Substitutions in a nanobody directed at a SET domain methyltransferase

The target was a SET domain-containing protein-lysine N-methyltransferase from Bacteroidota.

Target sequence: MLHVPGLYIAPVREKGRGVFCGHDLQPGDTIELCPLLFIPGHQLPTIHQTVFHDYYFLWPGPQGAACIALGYGSLYNHDRDPNAEVIMDTEAGMLEIRCLQTISAGNEILIDYTGGGAPEAPIWFQEV

Starting nanobody, numbered sequentially: QVQLVESGGGLVQAGGSLRLSCAASRRNVVIYEAAWFRQAPGKEREFVAKILVGRSITTYGDSVKGRFTISRDKGKNTVYLQMDSLKPEDTAVYYCAAYMLVEEDGEYDWKNYWGQGTQVTVSS

The predicted pose of the binder on its target:
Amino acid sequence: MLHVPGLYIAPVREKGRGVFCGHDLQPGDTIELCPLLFIPGHQLPTIHQTVFHDYYFLWPGPQGAACIALGYGSLYNHDRDPNAEVIMDTEAGMLEIRCLQTISAGNEILIDYTGGGAPEAPIWFQEV
Amino acid sequence: QVQLVESGGGLVQAGGSLRLSCAASRRNVVIYEAAWFRQAPGKEREFVAKILVGRSITTYGDSVKGRFTISRDKGKNTVYLQMDSLKPEDTAVYYCAAYMLVEEDGEYDWKNYWGQGTQVTVSS
């Protein structure tokens, strides 16, 4: 099973649409295992001229520079206090959405697109 | 070879506004995330604002929240910092930084880039 039963898309005020579940979810639950469409680096400039610019994830593995997560994977909305997390399995070439906090049925599933950085934290490239 | 280039700095009276711009020196690049930092003489570099460019998710330092706005020009790889209600304490060199995909020698790699900085001076 690639995702929990009961995932659905619904309107979200002022965000367009979001991903929800009809059942309660508990910390540690695998909400979804998303297959990926990998994007080689040479195609990313072209992707930036399309709607897919707003949906790809960076990919740290060798399969591509970025990816689109299938299923609901690229559709989860952002929040700084997320209730779910993105886990990249670079060996399997899969992306997991995993529950971080209890999510009651009908509440939106939210991830942190920034990787959880504090406001003062530089982008992950700070060092040197 | 590729560089981030800041522009829009200068001298302004307290209470005034400035708009900084940051762009890559080449066209065929992809900026994933960009940020502004500032450094006043004798102080450590301070985070100002950052943006996840594709989805426009923004974060601000406490000292500038409500006065500064980071934004971008979708598809043109330019990032802006609108600075309103400027104070003498905002005087600093402002640096743009970005995580970008750039082609070099036939390879496409994600790397961090820093601009050279632009001076902002706010007089009382």

All structures and binding outcomes described here were computed, and none was measured.

The first mutant carried methionine in place of Leu52, which lay against target Tyr113, and tryptophan in place of Thr59, which hydrogen-bonded to target Arg80. It ranked about level with the starting nanobody, which remained the template. Met52 kept the tyrosine contact, while Trp59 lost the bond but covered target Arg80, Thr114 and Pro119, perhaps an even trade.

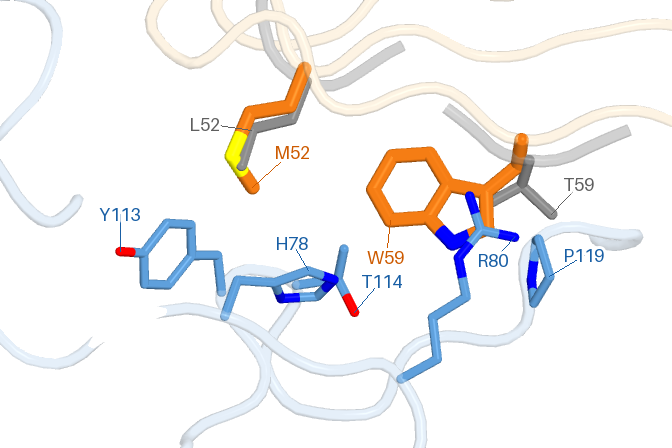
Tryptophan in place of Thr59 and methionine in place of Leu52 near target Arg80 and Tyr113, with old side chains gray, new ones orange and target residues blue. These views use one predicted model apiece and draw its polar contacts as dashes; the text follows the consensus of the predictions, so the two can differ.

The next mutant had arginine in place of Glu33, which touched target Ile123 and Trp124, and glycine in place of Arg55, which hydrogen-bonded to target Asp54 and Tyr113. Predicted affinity decreased sharply, and no reliable complex emerged. Removing the Arg55 side chain or reversing the charge at position 33 could each have been responsible.

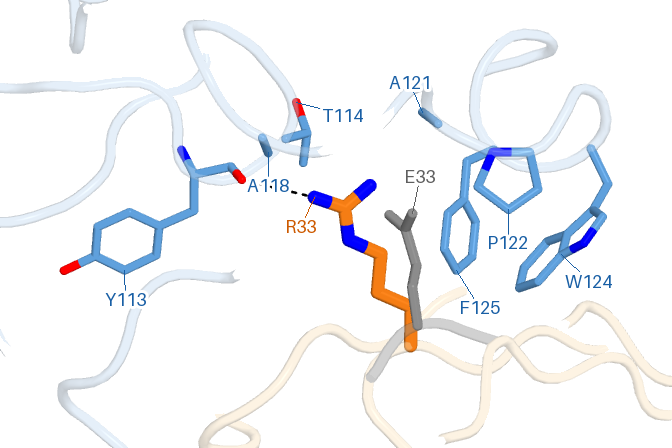
Arginine in place of Glu33, near target Pro122 and Trp124.

Isoleucine in place of Val30, which contacted target Leu44, Pro45 and His48, was paired with arginine in place of Leu52, beside target Tyr113. This mutant ranked worse. Ile30 kept the same partners and Arg52 bonded to the target Tyr113 backbone, but nanobody Arg55 and Thr58 lost hydrogen bonds, suggesting that the long arginine disturbed its loop, CDR2.

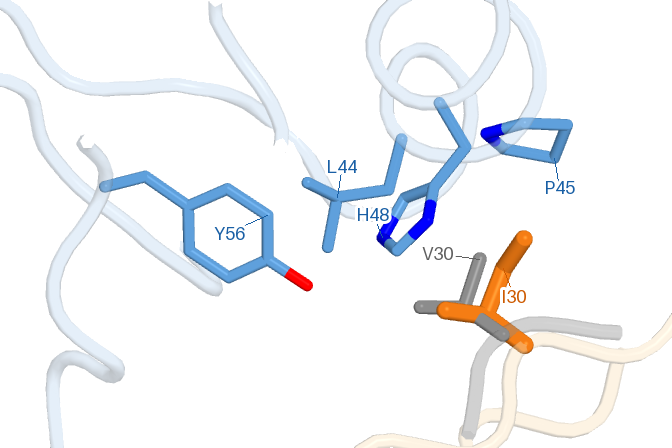
Isoleucine in place of Val30, near target Leu44, Pro45 and His48.

Glutamate in place of Arg55, the partner of target Asp54, Tyr55 and Tyr113, came with threonine in place of Ile57, which rested on target His78 and Tyr113. The pair was computed to be strongly unfavorable, and the nanobody could not be placed with confidence. Repulsion from target Asp54 and reduced nonpolar packing were both plausible causes.

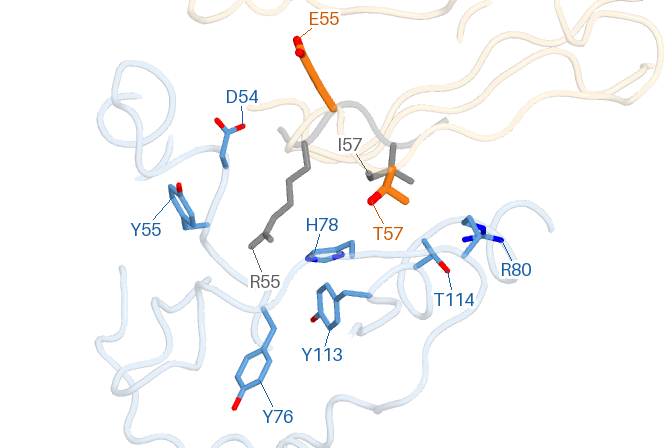
Glutamate in place of Arg55 and threonine in place of Ile57, near target Asp54, His78 and Tyr113.

Leucine in place of Asn112 changed a CDR3 residue that had no stable target contact. It was predicted to improve binding, and this mutant became the template. Leu112 met target Trp124 and Phe125, and covering these aromatic rings with a nonpolar side chain probably outweighed the lost bond between the nanobody Thr58 backbone and target Arg80.

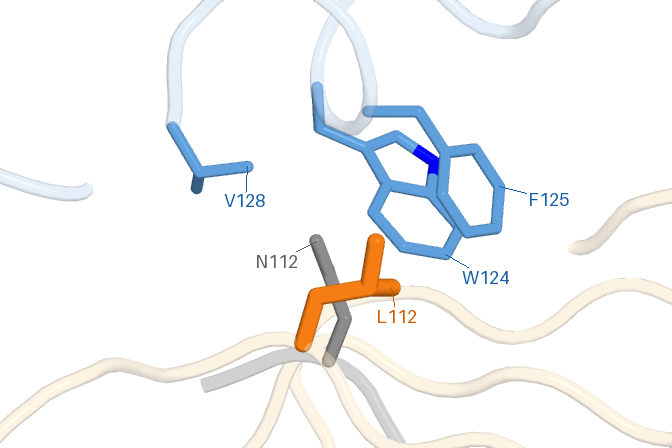
Leucine in place of Asn112, near target Trp124 and Phe125.

Histidine in place of Ile57 altered the residue lying against target His78 and Tyr113. Predicted affinity decreased. His57 retained both partners, but the nanobody shifted, separating its Leu112 from target Phe125 and breaking the bond from its Arg55 to the target Asp54 backbone. Despite new contacts elsewhere, the flat, polar ring seemed a poorer fit than isoleucine.

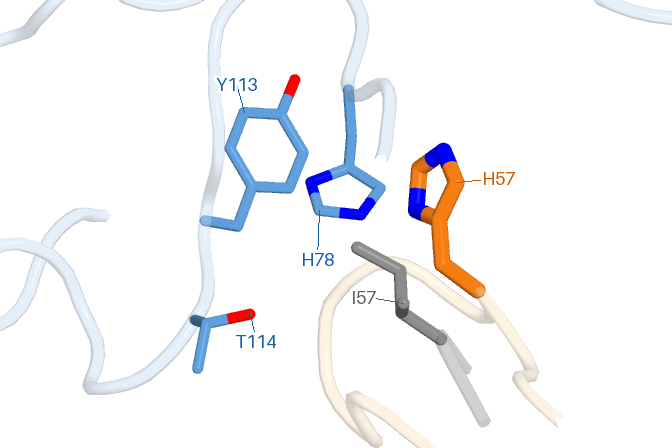
Histidine in place of Ile57, near target His78 and Tyr113.

Another mutant combined tyrosine in place of Thr58, now without a lasting contact, and histidine in place of Tyr99, which touched target Leu58, Trp124 and Val128. It ranked worse than the template. Tyr58 found no partner and His99 reached only target Leu58, so the smaller ring may have left this hydrophobic surface underfilled.

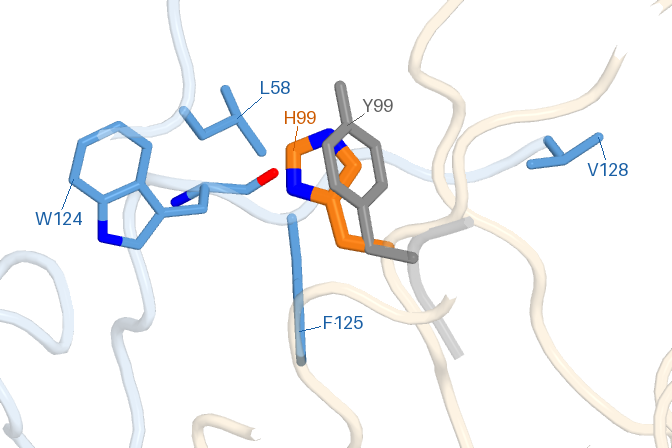
Histidine in place of Tyr99, near target Leu58, Trp124 and Val128.

Proline in place of Gly54, which grazed target His53 and Asp54, was introduced with aspartate in place of Ser56, which had no regular partner. The combination was computed to be favorable and was carried forward. Pro54 settled against target Asp54 and Tyr56, while Asp56 stayed free. Nanobody Arg55 exchanged its hydrogen bonds to target Tyr55, Tyr56 and Tyr113 for new ones to Asp54, Ser74 and Asn77. Proline may have stiffened the loop in a useful shape, although neither substitution was tested alone.

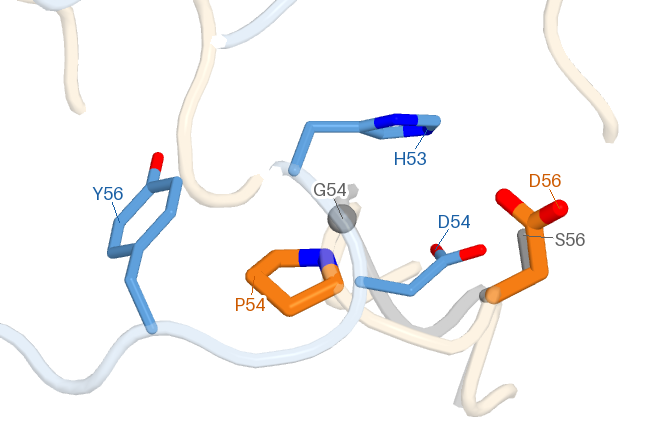
Proline in place of Gly54 and aspartate in place of Ser56, near target His53, Asp54 and Tyr56.

Alanine in place of Val30, against target Leu44, Pro45 and His48, accompanied threonine in place of Val53, which only brushed target His48, His53 and Asp54. Predicted affinity increased, making this the new template. Ala30 kept valine's partners, Thr53 hydrogen-bonded to target His53, and nanobody Thr59 bonded to target Arg80. Threonine supplies a hydroxyl in a shape much like valine's, which may explain the gain, though alanine could also have contributed.

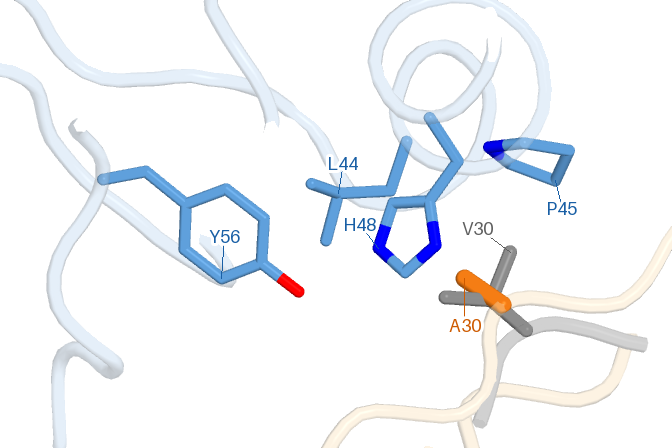
Alanine in place of Val30, near target Leu44, Pro45 and His48.

Valine in place of Ala30, on the same target patch, was then paired with threonine in place of Pro54, which contacted target His53, Asp54 and Tyr56. This was predicted to impair binding. Val30 changed no partners. Thr54 bonded to the target His53 backbone but left Tyr56, and nanobody Arg55 lost its bonds to target Tyr76 and Asn77, possibly because proline no longer braced the loop.

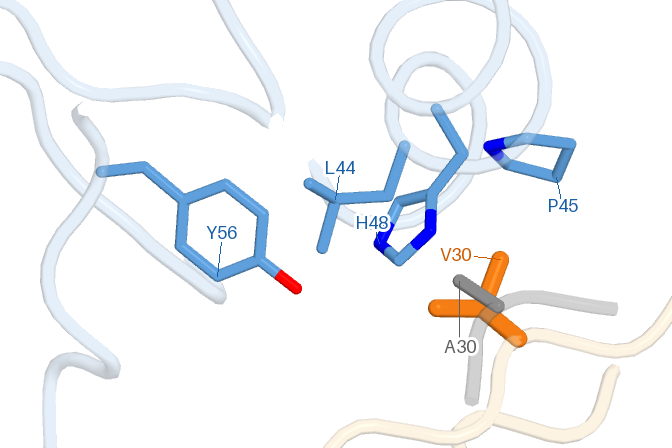
Valine in place of Ala30, near target Leu44, Pro45 and His48.

Histidine in place of Thr59, which bonded to target Arg80, came with phenylalanine in place of Tyr99, which lay on target Leu58 and Trp124. The mutant ranked worse. Phe99 preserved that packing, but His59 touched only target Pro119, and nanobody Thr53 lost its bond to target His53. The missing polar contacts were a likely cause.

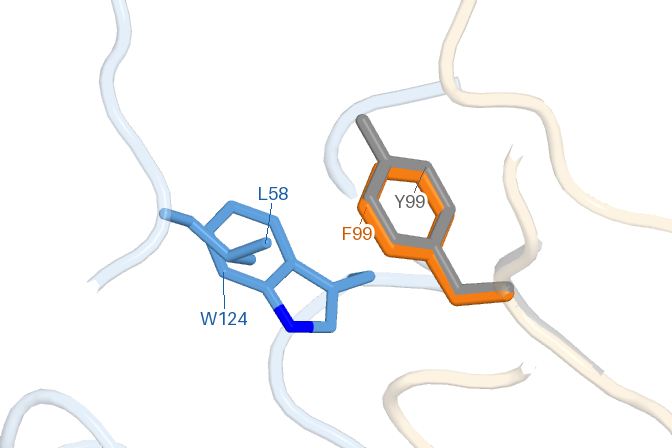
Phenylalanine in place of Tyr99, near target Leu58 and Trp124.

Histidine in place of Tyr108 changed the ring resting on target Gly41 and His42. The substitution was computed to be unfavorable. His108 made only glancing contact, and nanobody Leu101 parted from target Leu44, suggesting that the larger ring was needed to reach this helix.

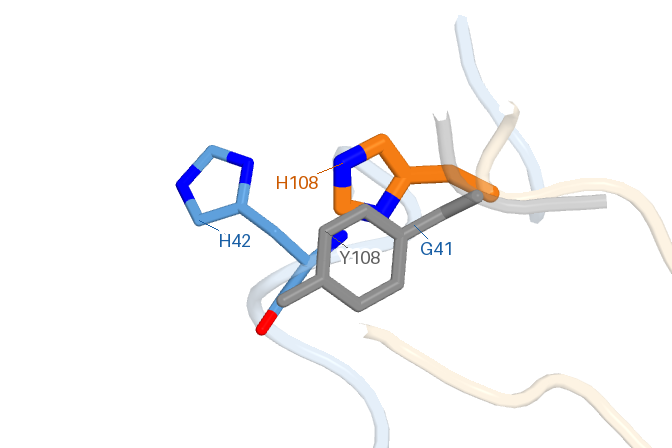
Histidine in place of Tyr108, near target Gly41 and His42.

Valine in place of Ala30, beside target Leu44, Pro45 and His48, recurred with isoleucine in place of Pro54, beside target His53, Asp54 and Tyr56. Predicted affinity decreased. Val30 kept its neighbors and Ile54 traded target His53 for Tyr113, while nanobody Thr53 and Arg55 lost hydrogen bonds. This again pointed to proline's backbone constraint, but both proline replacements came with Val30, which may have shared the cost.

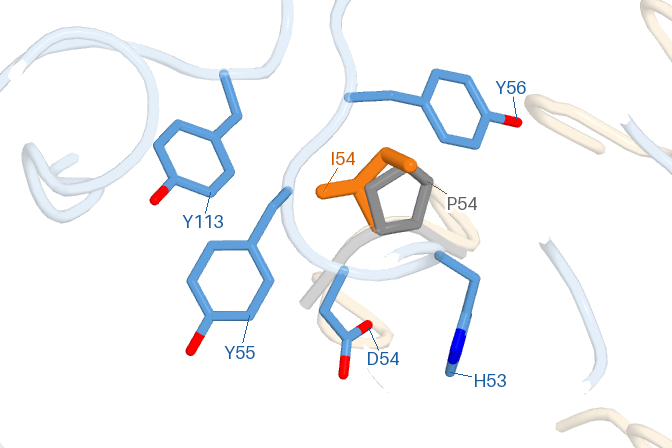
Isoleucine in place of Pro54, near target Asp54, Tyr56 and Tyr113.

Tyrosine in place of Lys50, which hydrogen-bonded to the target Ala121 backbone, was combined with tryptophan in place of Thr59, the partner of target Arg80 and Pro119. The pair was predicted to impair binding. Tyr50 lay against target Thr114 and Phe125, and Trp59 against target Arg80 and Thr114, but neither formed a hydrogen bond. Because Trp59 had been tolerated in an earlier background, losing the lysine seemed the likelier cause.

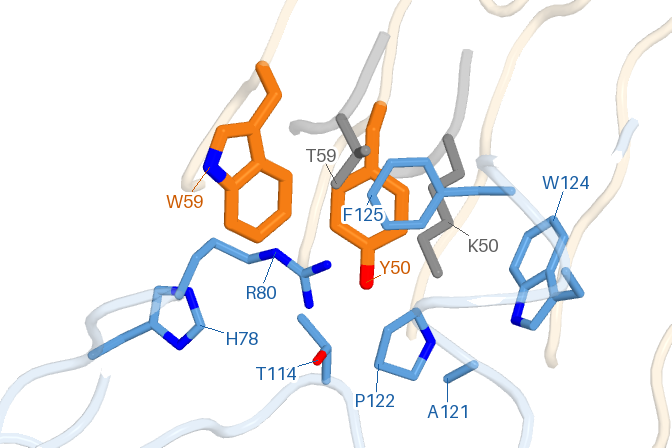
Tryptophan in place of Thr59 and tyrosine in place of Lys50, near target Arg80, Thr114 and Phe125.

Valine in place of Lys50, the residue bonded to target Ala121, was tested alone. It ranked far worse. Val50 touched target Pro122 but could not replace the hydrogen bond, and nanobody Thr53 and Pro54 lost their hold on target His53. The long reach and terminal amine of lysine appeared to help seat the whole loop.

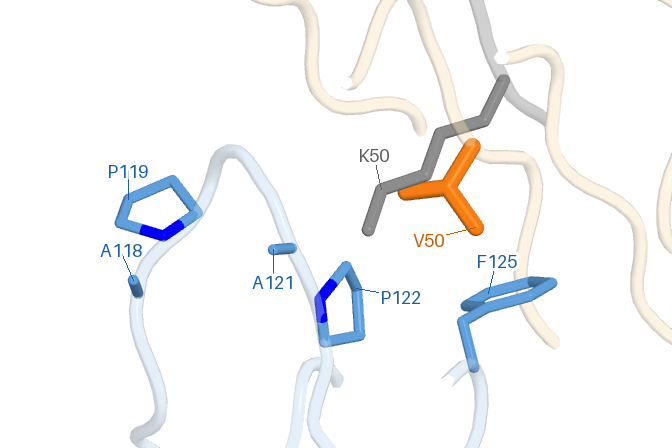
Valine in place of Lys50, near target Ala121 and Pro122.

Serine in place of Tyr32, which contacted target Tyr56 and Leu58, was paired with arginine in place of Lys50, the partner of target Ala121. Predicted affinity decreased greatly. Ser32 kept only target Leu58, and Arg50 made no persistent contact. Positive charge alone apparently did not reproduce the lysine's bond, although the missing aromatic ring may have mattered as much.

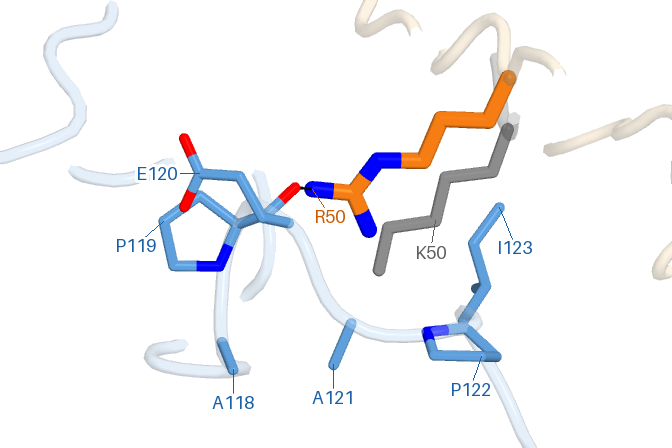
Arginine in place of Lys50, near target Glu120, Ala121 and Pro122.

The best design carried Ala30, Thr53, Pro54, Asp56 and Leu112. It ranked far better than the starting nanobody, and its interface was predicted with confidence.

Final sequence: QVQLVESGGGLVQAGGSLRLSCAASRRNVAIYEAAWFRQAPGKEREFVAKILTPRDITTYGDSVKGRFTISRDKGKNTVYLQMDSLKPEDTAVYYCAAYMLVEEDGEYDWKLYWGQGTQVTVSS

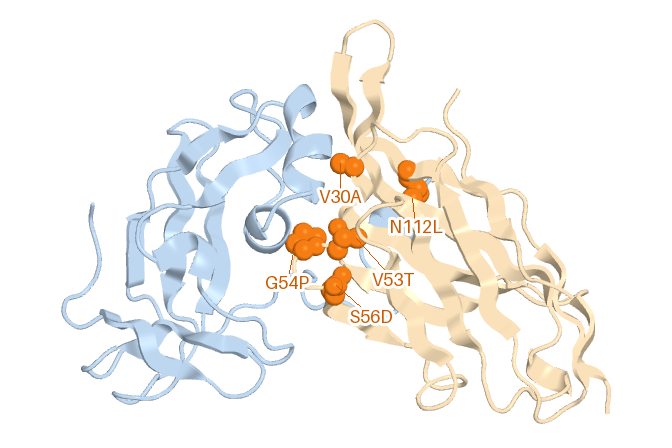
The final complex, with the target pale blue, the nanobody pale orange and the substituted side chains as orange spheres.

Overall, the predictions favored large aromatic or aliphatic side chains over the target's nonpolar surfaces. Nanobody Tyr32, Tyr99 and Trp110 gathered around target Leu58, nanobody Leu101 and Tyr108 covered the target helix at Gly41, and nanobody Leu112 met target Phe125. A small alanine sufficed at nanobody position 30.

In CDR2, the predictions favored well-placed hydrogen bonds: Lys50 to the target Ala121 backbone, Thr53 to target His53, Arg55 to target Asp54, Ser74, Tyr76 and Asn77, and Thr59 to target Arg80. Nanobody Pro54 probably supported this arrangement, with the aliphatic Leu52 and Ile57 resting on target Tyr113. The predictions disfavored mutants that replaced nanobody Lys50, Pro54 or Arg55, put histidine at position 57, or traded the interface tyrosines for smaller polar residues. Of these, only the substitutions at positions 50, 57 and 108 were tested singly.